# Antibody Fv design against DUF3368

The starting design is an antibody Fv, a paired heavy and light variable domain, with no reliably predicted position on its target, DUF3368. Every structure and binding outcome described here is computed rather than measured.

Target sequence: MIVSNTTPISNFLHLNRIDILQHMFKQIHIPPAVKHEIEVSFSDHGKWRQCLKDEFFIIHDVKYPLLVRQLLLQLHPGEAEALCLCMENNAKLCLLDDKDARNAAELNKIPVTGTLGILIQAKKKEIIESVTYFMDELKNRHHFWISKSMYKKVLIISGEN

Starting design: VH: EVQLVQSGAEVKKPGESLKISCKGSGYTFTKYDIGWVRQMPGKGLEWMGIINIKYSAPRYSPSFQGQVTISADKSISTAYLQWSSLKASDTAMYYCARYDPRIRAYDFWGQGTLVTVSS VL: DIVMTQSPDSLAVSLGERATINCKSSQSLYYSKYEVNFLAWYQQKPGQPPKLLIYWASIRFSGVPDRFSGSGSGTDFTLTISSLQAEDVAVYYCQQSLEEPQTFGQGTKVEIK

Folding the sequences together gives this model.
């Protein structure tokens, strides 16, 4: 089971490259809070709606309200619900970009990757030719924060330095 | 400390444009939303709308849809409320407030901006 | 739209006595996924912006004196000031954030008798 928060999906919607996620994963499960957050900007987006119809994105309710409420002390609703889904279902991977959410996942032994990790793997699998192009698009046109040290690290890992 | 500082009082004539500001400080601006609330003289609070700062995505009360524009500039941690053509009925106090999506409440409020529109 | 109705419209209470403000919503504010009610209480003193007192119907916001308490669920909610102080003279508003448009009650003015 692959679970995602809002930001990784929104990033690939902004890039018009949901196909990258479709090549990497068979299905992605999202909690109701994540669906709501995505639809703030993308409710009428054709690719988003098609992925829902095709069940590439599966809406998956959380079962334990008290666990969600406890995580809400530190995390946004989408992140709190996504981590609850991961714990409830022993998810293989959780797609998270926010530092606090990633730290909470690691403390609970949940495997994580983010937008940049997905791009690195997509290049390794020859789905894309360059990670740099997409990082620059996200940073410059879509306001995705990438620290200077993380940018350099991704270039080294992907062999684009 | 969290602060929301609004632009100063405005005296305008009907038909003029206006853009008022709300600058946030002491917190990560993109982790919260900013709502706008109108209070007409001697009246209660009216929800005008809200902007998701991270995605620059405004949403409006049906009563204000098409009558105002809510926007933000993340680089200077500032949200805006804007009219293209003011009416006398726009005379009111306007508050910005920080919305915490975790608890769904407005935890910190600006000082207010008094807008007076008279012929 | 969810209509929020407060009672009374105004209330005069002696110093040190209990003030009780009621708020009724036209629809349930209960959110089953979190098992909370998305109902908040705000205080607005004369010439000041509103301040958050209570969220989730019953949780005091940081720094709010413990004489303020909220209770209720579903459609019926209560703000209680257990021992009214002079600085509590204000208008009090309930507000729902379950759905948009978010809506406020009409306000309850609390005065010293």
């Amino acid at each position: 089971m692959i679970v995602s928060n809002t930001t990784p999906i929104s990033n690939f919607l902004h890039l018009n490259r949901i196909d990258i996620l479709q090549h990497m994963f068979k299905q992605i499960h999202i909690p109701p809070a994540v669906k709501h957050e995505i639809e703030v900007s993308f409710s009428d987006h054709g690719k988003w709606r098609q992925c829902l119809k095709d069940e590439f994105f599966i809406i998956h309710d959380v079962k334990y309200p008290l666990l969600v409420r406890q995580l809400l002390l530190q995390l946004h609703p989408g992140e709190a619900e996504a981590l609850c889904l991961c714990m409830e279902n022993n998810a293989k991977l959780c797609l998270l970009d926010d530092k606090d959410a990633r730290n909470a996942a690691e403390l609970n032994k949940i495997p994580v990757t983010g937008t940049l990790g997905i791009l690195i793997q997509a290049k390794k699998k020859e789905i894309i030719e360059s990670v740099t192009y997409f990082m620059d698009e996200l940073k410059n046109r879509h306001h995705f924060w990438i620290s200077k040290s993380m940018y350099k690290k991704v270039l080294i890992i992907s062999g684009e330095n | 400390e969290v602060q929301l500082v609004q632009s100063g009082a405005e005296v305008k004539k009907p038909g003029e444009s206006l853009k008022i500001s709300c600058k946030g400080s002491g917190y990560t601006f993109t982790k919260y939303d900013i709502g706008w609330v109108r209070q007409m003289p001697g009246k209660g609070l009216e929800w005008m709308g809200i902007i998701n700062i991270k995605y620059s995505a405004p949403r409006y009360s049906p009563s204000f849809q098409g009558q105002v524009t809510i926007s933000a500039d993340k680089s200077i941690s500032t949200a805006y409320l804007q009219w293209s053509s003011l009416k006398a009925s726009d005379t009111a106090m306007y508050y910005c407030a920080r919305y915490d999506p975790r608890i769904r409440a407005y935890d910190f409020w600006g000082q207010g901006t008094l807008v007076t529109v008279s012929s | 739209d969810i209509v929020m109705t407060q009672s009374p419209d105004s209330l005069a209470v002696s110093l040190g006595e209990r003030a009780t403000i009621n708020c009724k919503s036209s629809q349930s504010l209960y959110y089953s996924k979190y098992e909370v009610n998305f109902l908040a209480w705000y205080q607005q003193k004369p010439g000041q912006p509103p301040k958050l007192l209570i969220y989730w119907a019953s949780i005091r916001f940081s720094g709010v004196p413990d004489r303020f308490s909220g209770s209720g669920s579903g459609t019926d909610f209560t703000l209680t000031i257990s021992s009214l102080q002079a600085e509590d003279v204000a208008v009090y508003y309930c507000q729902q954030s379950l759905e948009e448009p978010q809506t406020f009650g009409q306000g309850t003015k609390v005065e010293i008798k």

Numbering runs sequentially along each chain rather than following an antibody scheme. Binder residues are labelled heavy or light. Each mutant is compared with the parent sequence, meaning the best design up to that point.

## Light Y34R

Light Y34R is predicted to diminish binding. It replaces an aromatic ring in CDR-L1 with a flexible, positive side chain. Neither version settles into a dependable pose, so contacts cannot explain the difference, and light Tyr34 stays.

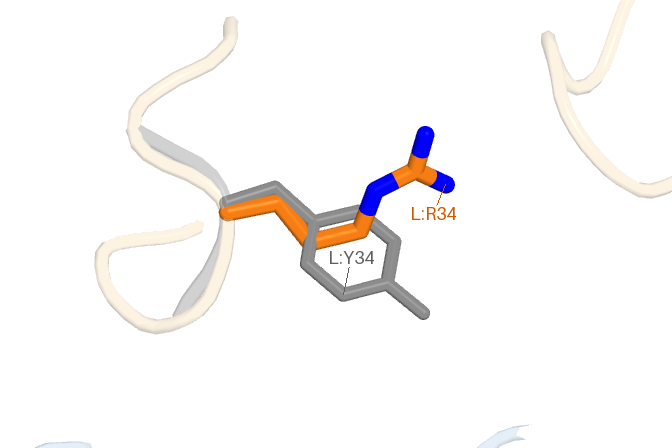
Light Y34R, with the old binder laid onto the new pose, the old side chain gray and the new one orange; target residues, blue in these close-ups, are too distant to be drawn here. Each close-up shows one of several predicted models, with close polar atoms joined by dashes; the text goes by what most predictions agree on, which may be fewer bonds.

## Heavy S56N + light K33R

This pair is predicted to boost binding greatly, and the mutant becomes the parent sequence. The Fv now takes up a defined position. Light Arg33, in CDR-L1, lies against target Pro32 and Val62 and forms a salt bridge with target Asp61. Heavy Asn56, in CDR-H2, makes no lasting contact.

Arginine keeps lysine's charge but spreads it over a flat group that pairs well with carboxylates. That makes Arg33 the likelier contributor, although the two changes are not tested separately.

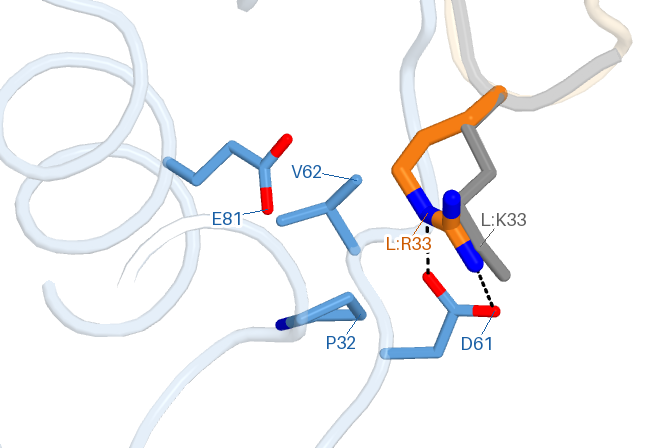
Light K33R with target Pro32, Asp61, Val62 and Glu81.

## Heavy K54Q + heavy R59N + light Y34W

Together, these changes are predicted to diminish binding sharply. In CDR-H2, heavy Gln54 loses the hydrogen bond that lysine makes to target Thr7, and heavy Asn59 loses arginine's faint contact with target Val40.

Light Trp34 preserves much of tyrosine's role: packing on target Val68 and Leu72, a hydrogen bond to target Glu81, and another from its backbone to target Arg69. Its packing shifts from Glu81 to target Pro77, while light Arg33 leaves target Val62. The larger ring or the loss of two positive charges could be responsible, and none of the changes is kept.

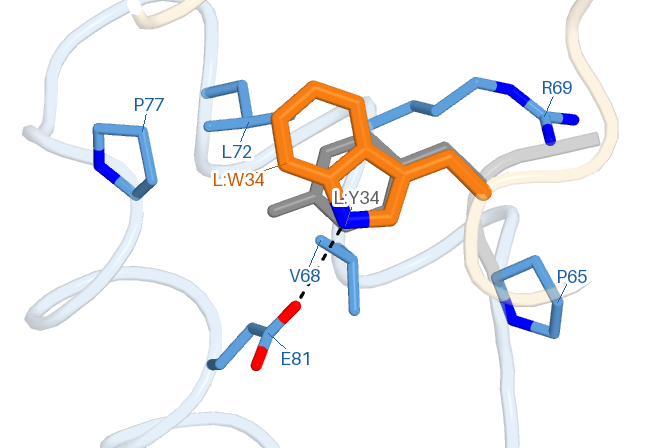
Light Y34W with target Pro65, Val68, Arg69, Leu72, Pro77 and Glu81.

## Light R33G + light F38Y

Predicted binding falls steeply with this mutant, so the parent sequence stands. Light Gly33 only grazes target Pro65, having no side chain to maintain the Asp61 salt bridge or the packing on Pro32 and Val62. Light position 38, also in CDR-L1, has no steady contact as either residue. Target Arg69 gains packing from light Tyr34 but loses it from light Trp56. Removing the arginine is a plausible cause, but its effect cannot be separated from that of F38Y.

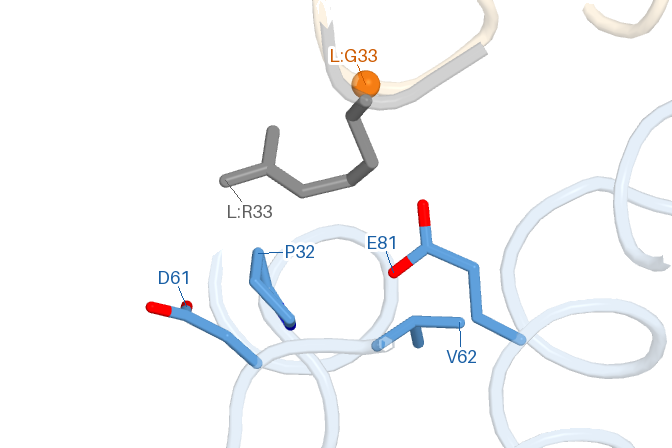
Light R33G with target Pro32, Asp61, Val62 and Glu81.

## Heavy Y55K + heavy R59K + light Y34F

The combination is predicted to diminish binding severely and is dropped. In the parent sequence, heavy Tyr55 rests on target Thr6, heavy Arg59 brushes target Val40, and light Tyr34 donates a hydrogen bond to target Glu81. The mutant has no trustworthy pose. Phenylalanine lacks the hydroxyl for that bond, and lysine lacks Tyr55's flat packing surface, so either loss may matter.

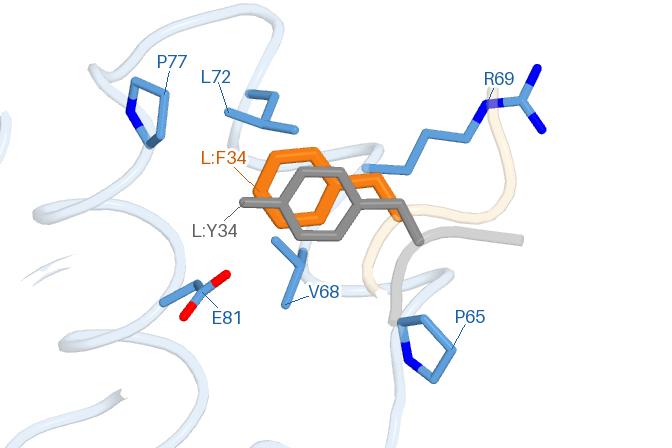
Light Y34F with target Pro65, Val68, Arg69, Leu72, Pro77 and Glu81.

## Light F38Y

On its own, light F38Y is predicted to diminish binding greatly, and it is not adopted. Neither ring holds a contact with the target. Elsewhere, light Arg33 gains a salt bridge to target Glu81 but leaves Val62, heavy Pro101 comes off target Pro77, and light Tyr34 loses its backbone hydrogen bond to target Arg69.

The added hydroxyl may act indirectly, by shifting the loops. The result also means that the earlier R33G + F38Y decline cannot be assigned to glycine alone.

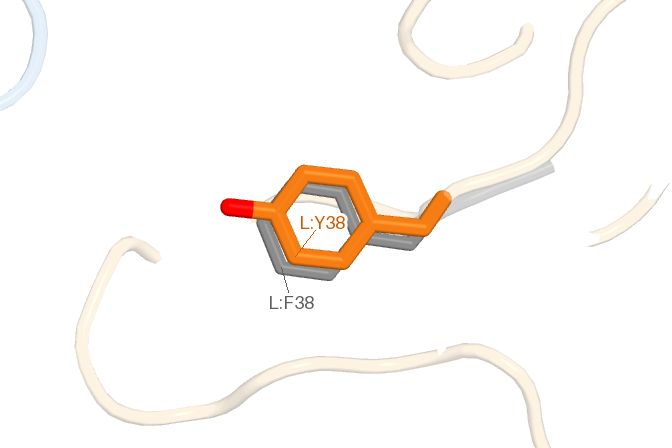
Light F38Y, with no target residue near enough to be drawn.

## Heavy D33Y + heavy P101I + light E35A

These changes are predicted to boost binding, and all three enter the parent sequence. In CDR-H3, heavy Ile101 keeps proline's contact with target Pro77 and also reaches target His76, which suits a branched hydrophobic side chain. Light Ala35 gives up glutamate's packing on target Pro65, and its backbone takes over from light Tyr34 in hydrogen bonding to target Arg69. Heavy position 33, in CDR-H1, has no stable contact before or after.

CDR-H2 also adjusts. Heavy Tyr55 moves from target Thr6 to pack on Glu37 and Val40, forming a hydrogen bond with Glu37, while heavy Ala57 eases off Val40. No single change can be given the credit.

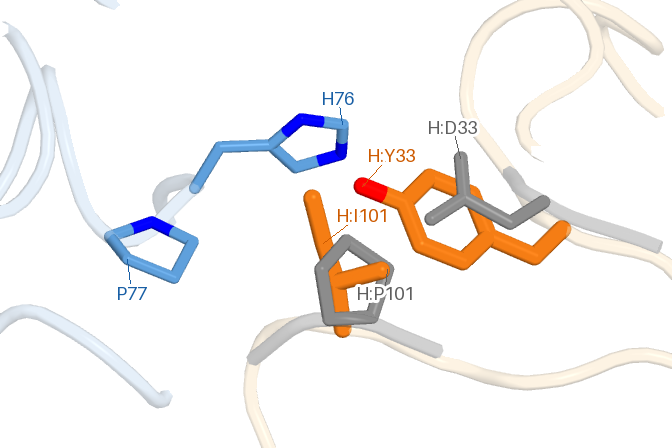
Heavy P101I and heavy D33Y with target His76 and Pro77.

## Heavy A57V + light A35F

A large drop in predicted binding follows these changes, and both alanines stay. Heavy Val57 turns a marginal contact with target Val40 into packing. Light Phe35 keeps the backbone bond to target Arg69 and adds packing on target Pro65 and Leu66. Heavy Lys74 also reaches target His143, and light Arg33 pairs with target Glu81.

However, heavy Tyr55 loses its hydrogen bond to target Glu37, and light Arg33 leaves target Val62. The extra bulk may push the Fv out of its preferred fit, so added contact need not mean a better design.

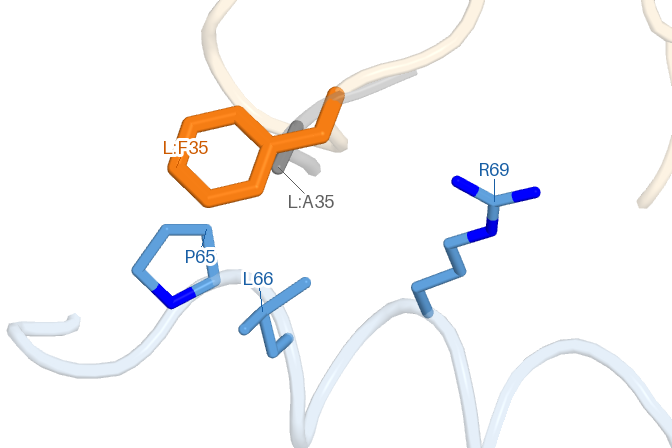
Light A35F with target Pro65, Leu66 and Arg69.

## Heavy K31N + heavy I101S + heavy R102W

This mutant is predicted to diminish binding drastically and is set aside. No reliable pose remains, and all three original residues meet target His76. Heavy Lys31, in CDR-H1, packs on it, hydrogen bonds to it through the backbone, and forms salt bridges with target Asp98 and Asp100. Heavy Ile101 covers His76 and Pro77. Heavy Arg102 lies along target Leu72, Leu75 and His76 and hydrogen bonds to the backbone of target Leu73.

Asparagine lacks the charge, serine the hydrophobic surface, and tryptophan the flexible reach. Any of these losses could contribute.

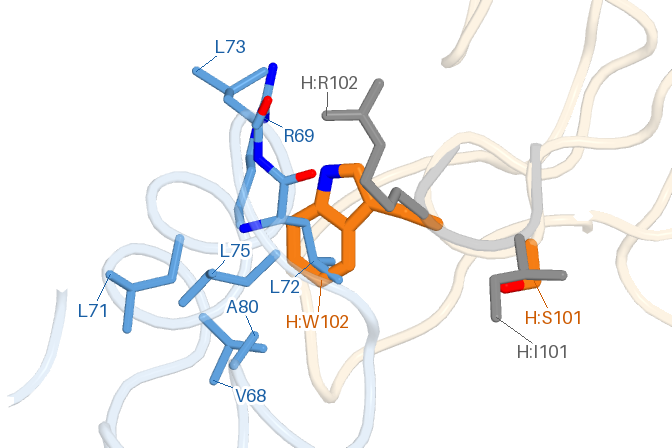
Heavy R102W and heavy I101S, laid onto the earlier design's pose, with target Val68, Arg69, Leu71, Leu72, Leu73, Leu75 and Ala80.

## Light Y34V

Light Y34V is predicted to diminish binding markedly, so tyrosine is retained. Its ring packs on target Val68, Leu72 and Glu81 and it hydrogen bonds to Glu81, whereas the valine mutant cannot be placed with confidence. Hydrophobicity alone appears insufficient here, probably because valine is short and has no side-chain donor.

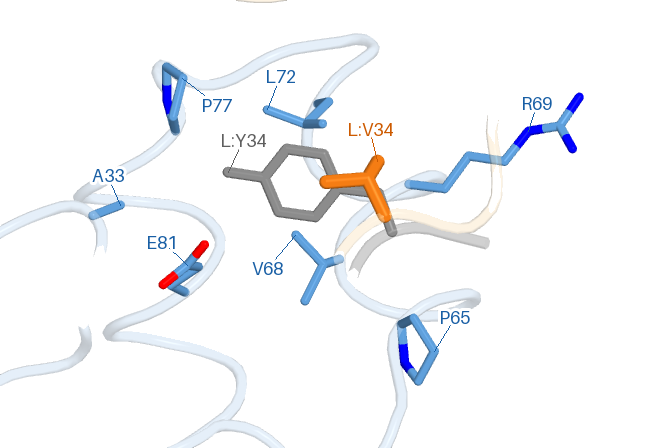
Light Y34V with target Ala33, Pro65, Val68, Arg69, Leu72, Pro77 and Glu81.

## Light F38Y

In the current parent sequence, light F38Y is predicted to boost binding, and it is carried forward. Tyr38 still makes no steady contact, and light Arg33 again trades packing on target Val62 for a salt bridge with target Glu81.

That trade also accompanies the earlier decline, so it cannot by itself explain the reversal. This time the other losses are absent, perhaps because heavy Ile101 and light Ala35 tolerate the shift. The value of a change can depend on the sequence around it.

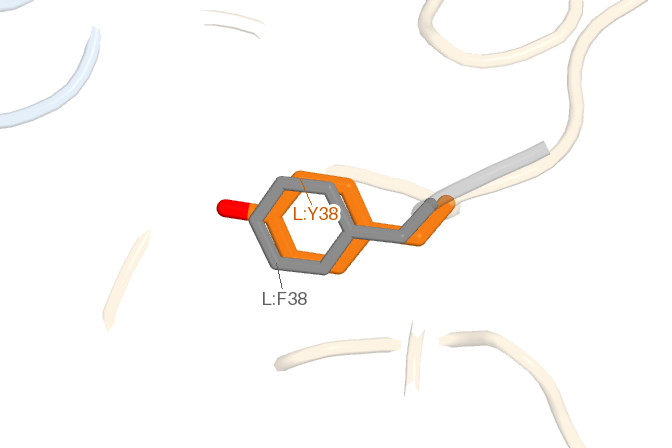
Light F38Y, with no target residue within drawing range.

## Light S32I

Light S32I leaves predicted binding essentially unchanged and is not kept. Both serine and isoleucine only skim target Pro65, so this CDR-L1 position seems too peripheral to benefit from more hydrophobic surface.

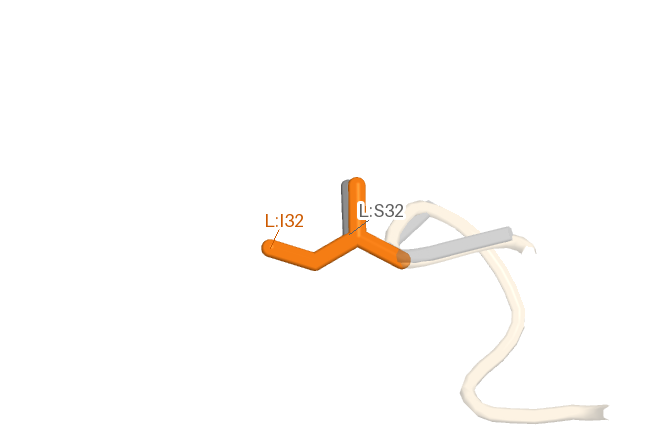
Light S32I, with no target residue close enough to appear.

## Light S32A + light W56D

The pair is predicted to diminish binding substantially, and the parent sequence is unchanged. The mutant lacks a dependable pose. Light Ser32 has little contact to lose, but light Trp56, in CDR-L2, covers target Arg69, Leu72 and Leu73. Aspartate could in principle pair with Arg69, yet it is a poor partner for leucines. W56D is therefore the likelier cause, though it is not isolated.

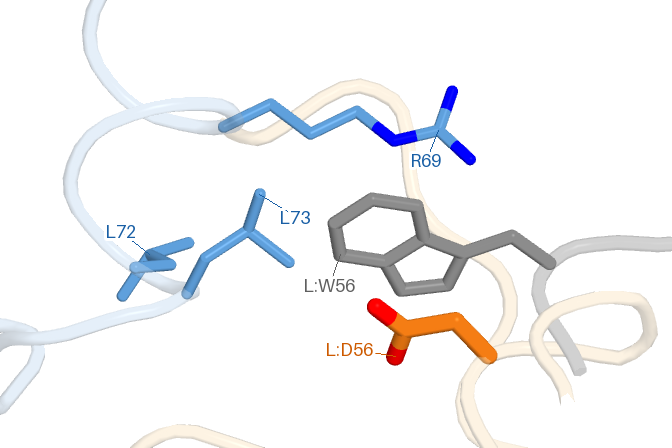
Light W56D with target Arg69, Leu72 and Leu73.

## Light Y34D

With light Y34D, predicted binding is much diminished, and the change is discarded. Asp34 still touches target Leu72 but loses tyrosine's packing on Val68 and Glu81. In place of the hydrogen bond, it puts a negative charge near Glu81. Light Ala35 gains contact with target Pro65, while light Arg33 loses its salt bridge to target Asp61. Charge repulsion and the missing ring probably both contribute.

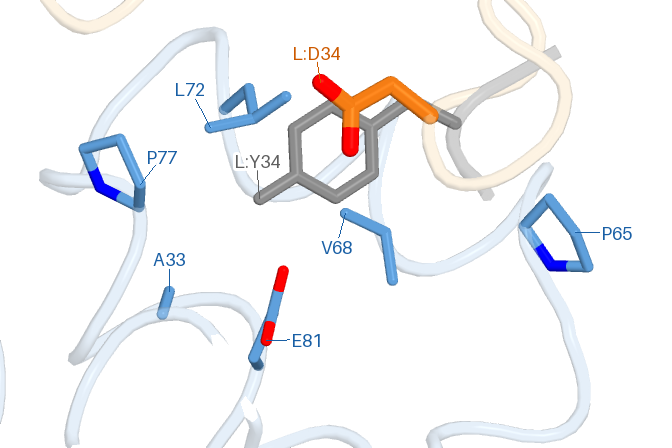
Light Y34D with target Ala33, Pro65, Val68, Leu72, Pro77 and Glu81.

## The resulting design

The best design overall carries heavy D33Y + S56N + P101I and light K33R + E35A + F38Y. It has a confidently modelled interface and is predicted to bind far better than the start.

Final design: VH: EVQLVQSGAEVKKPGESLKISCKGSGYTFTKYYIGWVRQMPGKGLEWMGIINIKYNAPRYSPSFQGQVTISADKSISTAYLQWSSLKASDTAMYYCARYDIRIRAYDFWGQGTLVTVSS VL: DIVMTQSPDSLAVSLGERATINCKSSQSLYYSRYAVNYLAWYQQKPGQPPKLLIYWASIRFSGVPDRFSGSGSGTDFTLTISSLQAEDVAVYYCQQSLEEPQTFGQGTKVEIK

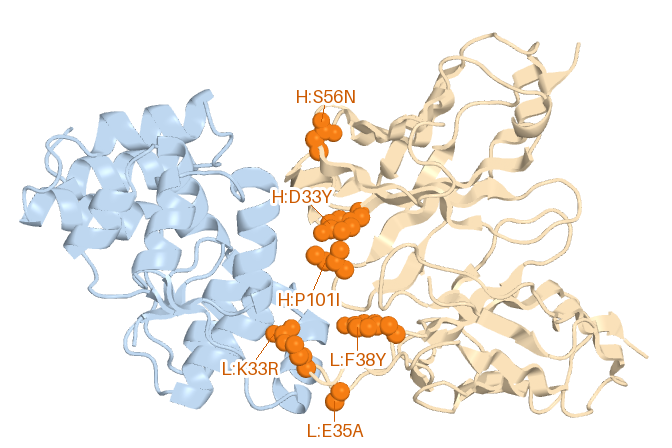
The whole final complex, with the target pale blue, the binder pale orange and side chains that differ from the start as orange spheres.

## What the target wants from a binder

The predictions favor aromatic cover on the target's helical surface around Val68, Arg69, Leu72 and Leu73. Light Trp56 supplies a broad ring, supported by light Val36 on Arg69. Light Tyr34 combines a ring with a donor for target Glu81, and no tested replacement improves on it.

Around target Leu75, His76 and Pro77, the favored design uses hydrophobic heavy Ile101 and the long side chain of heavy Arg102, which also bonds to the Leu73 backbone.

The target's acidic residues are matched by positive charges: light Arg33 for Asp61 and Glu81, heavy Lys31 for Asp98 and Asp100, and heavy Lys54 for Glu37. Heavy Tyr55 adds a hydrogen bond to Glu37 and packing on Val40. Much of this support comes from modelled contacts and combined changes rather than isolated tests.

The predictions argue against a short or acidic residue at light 34 and, less directly, against an acid at light 56 or added bulk at light 35 and heavy 57 together. Changes without direct contact, such as light F38Y, are best reassessed whenever the parent sequence changes.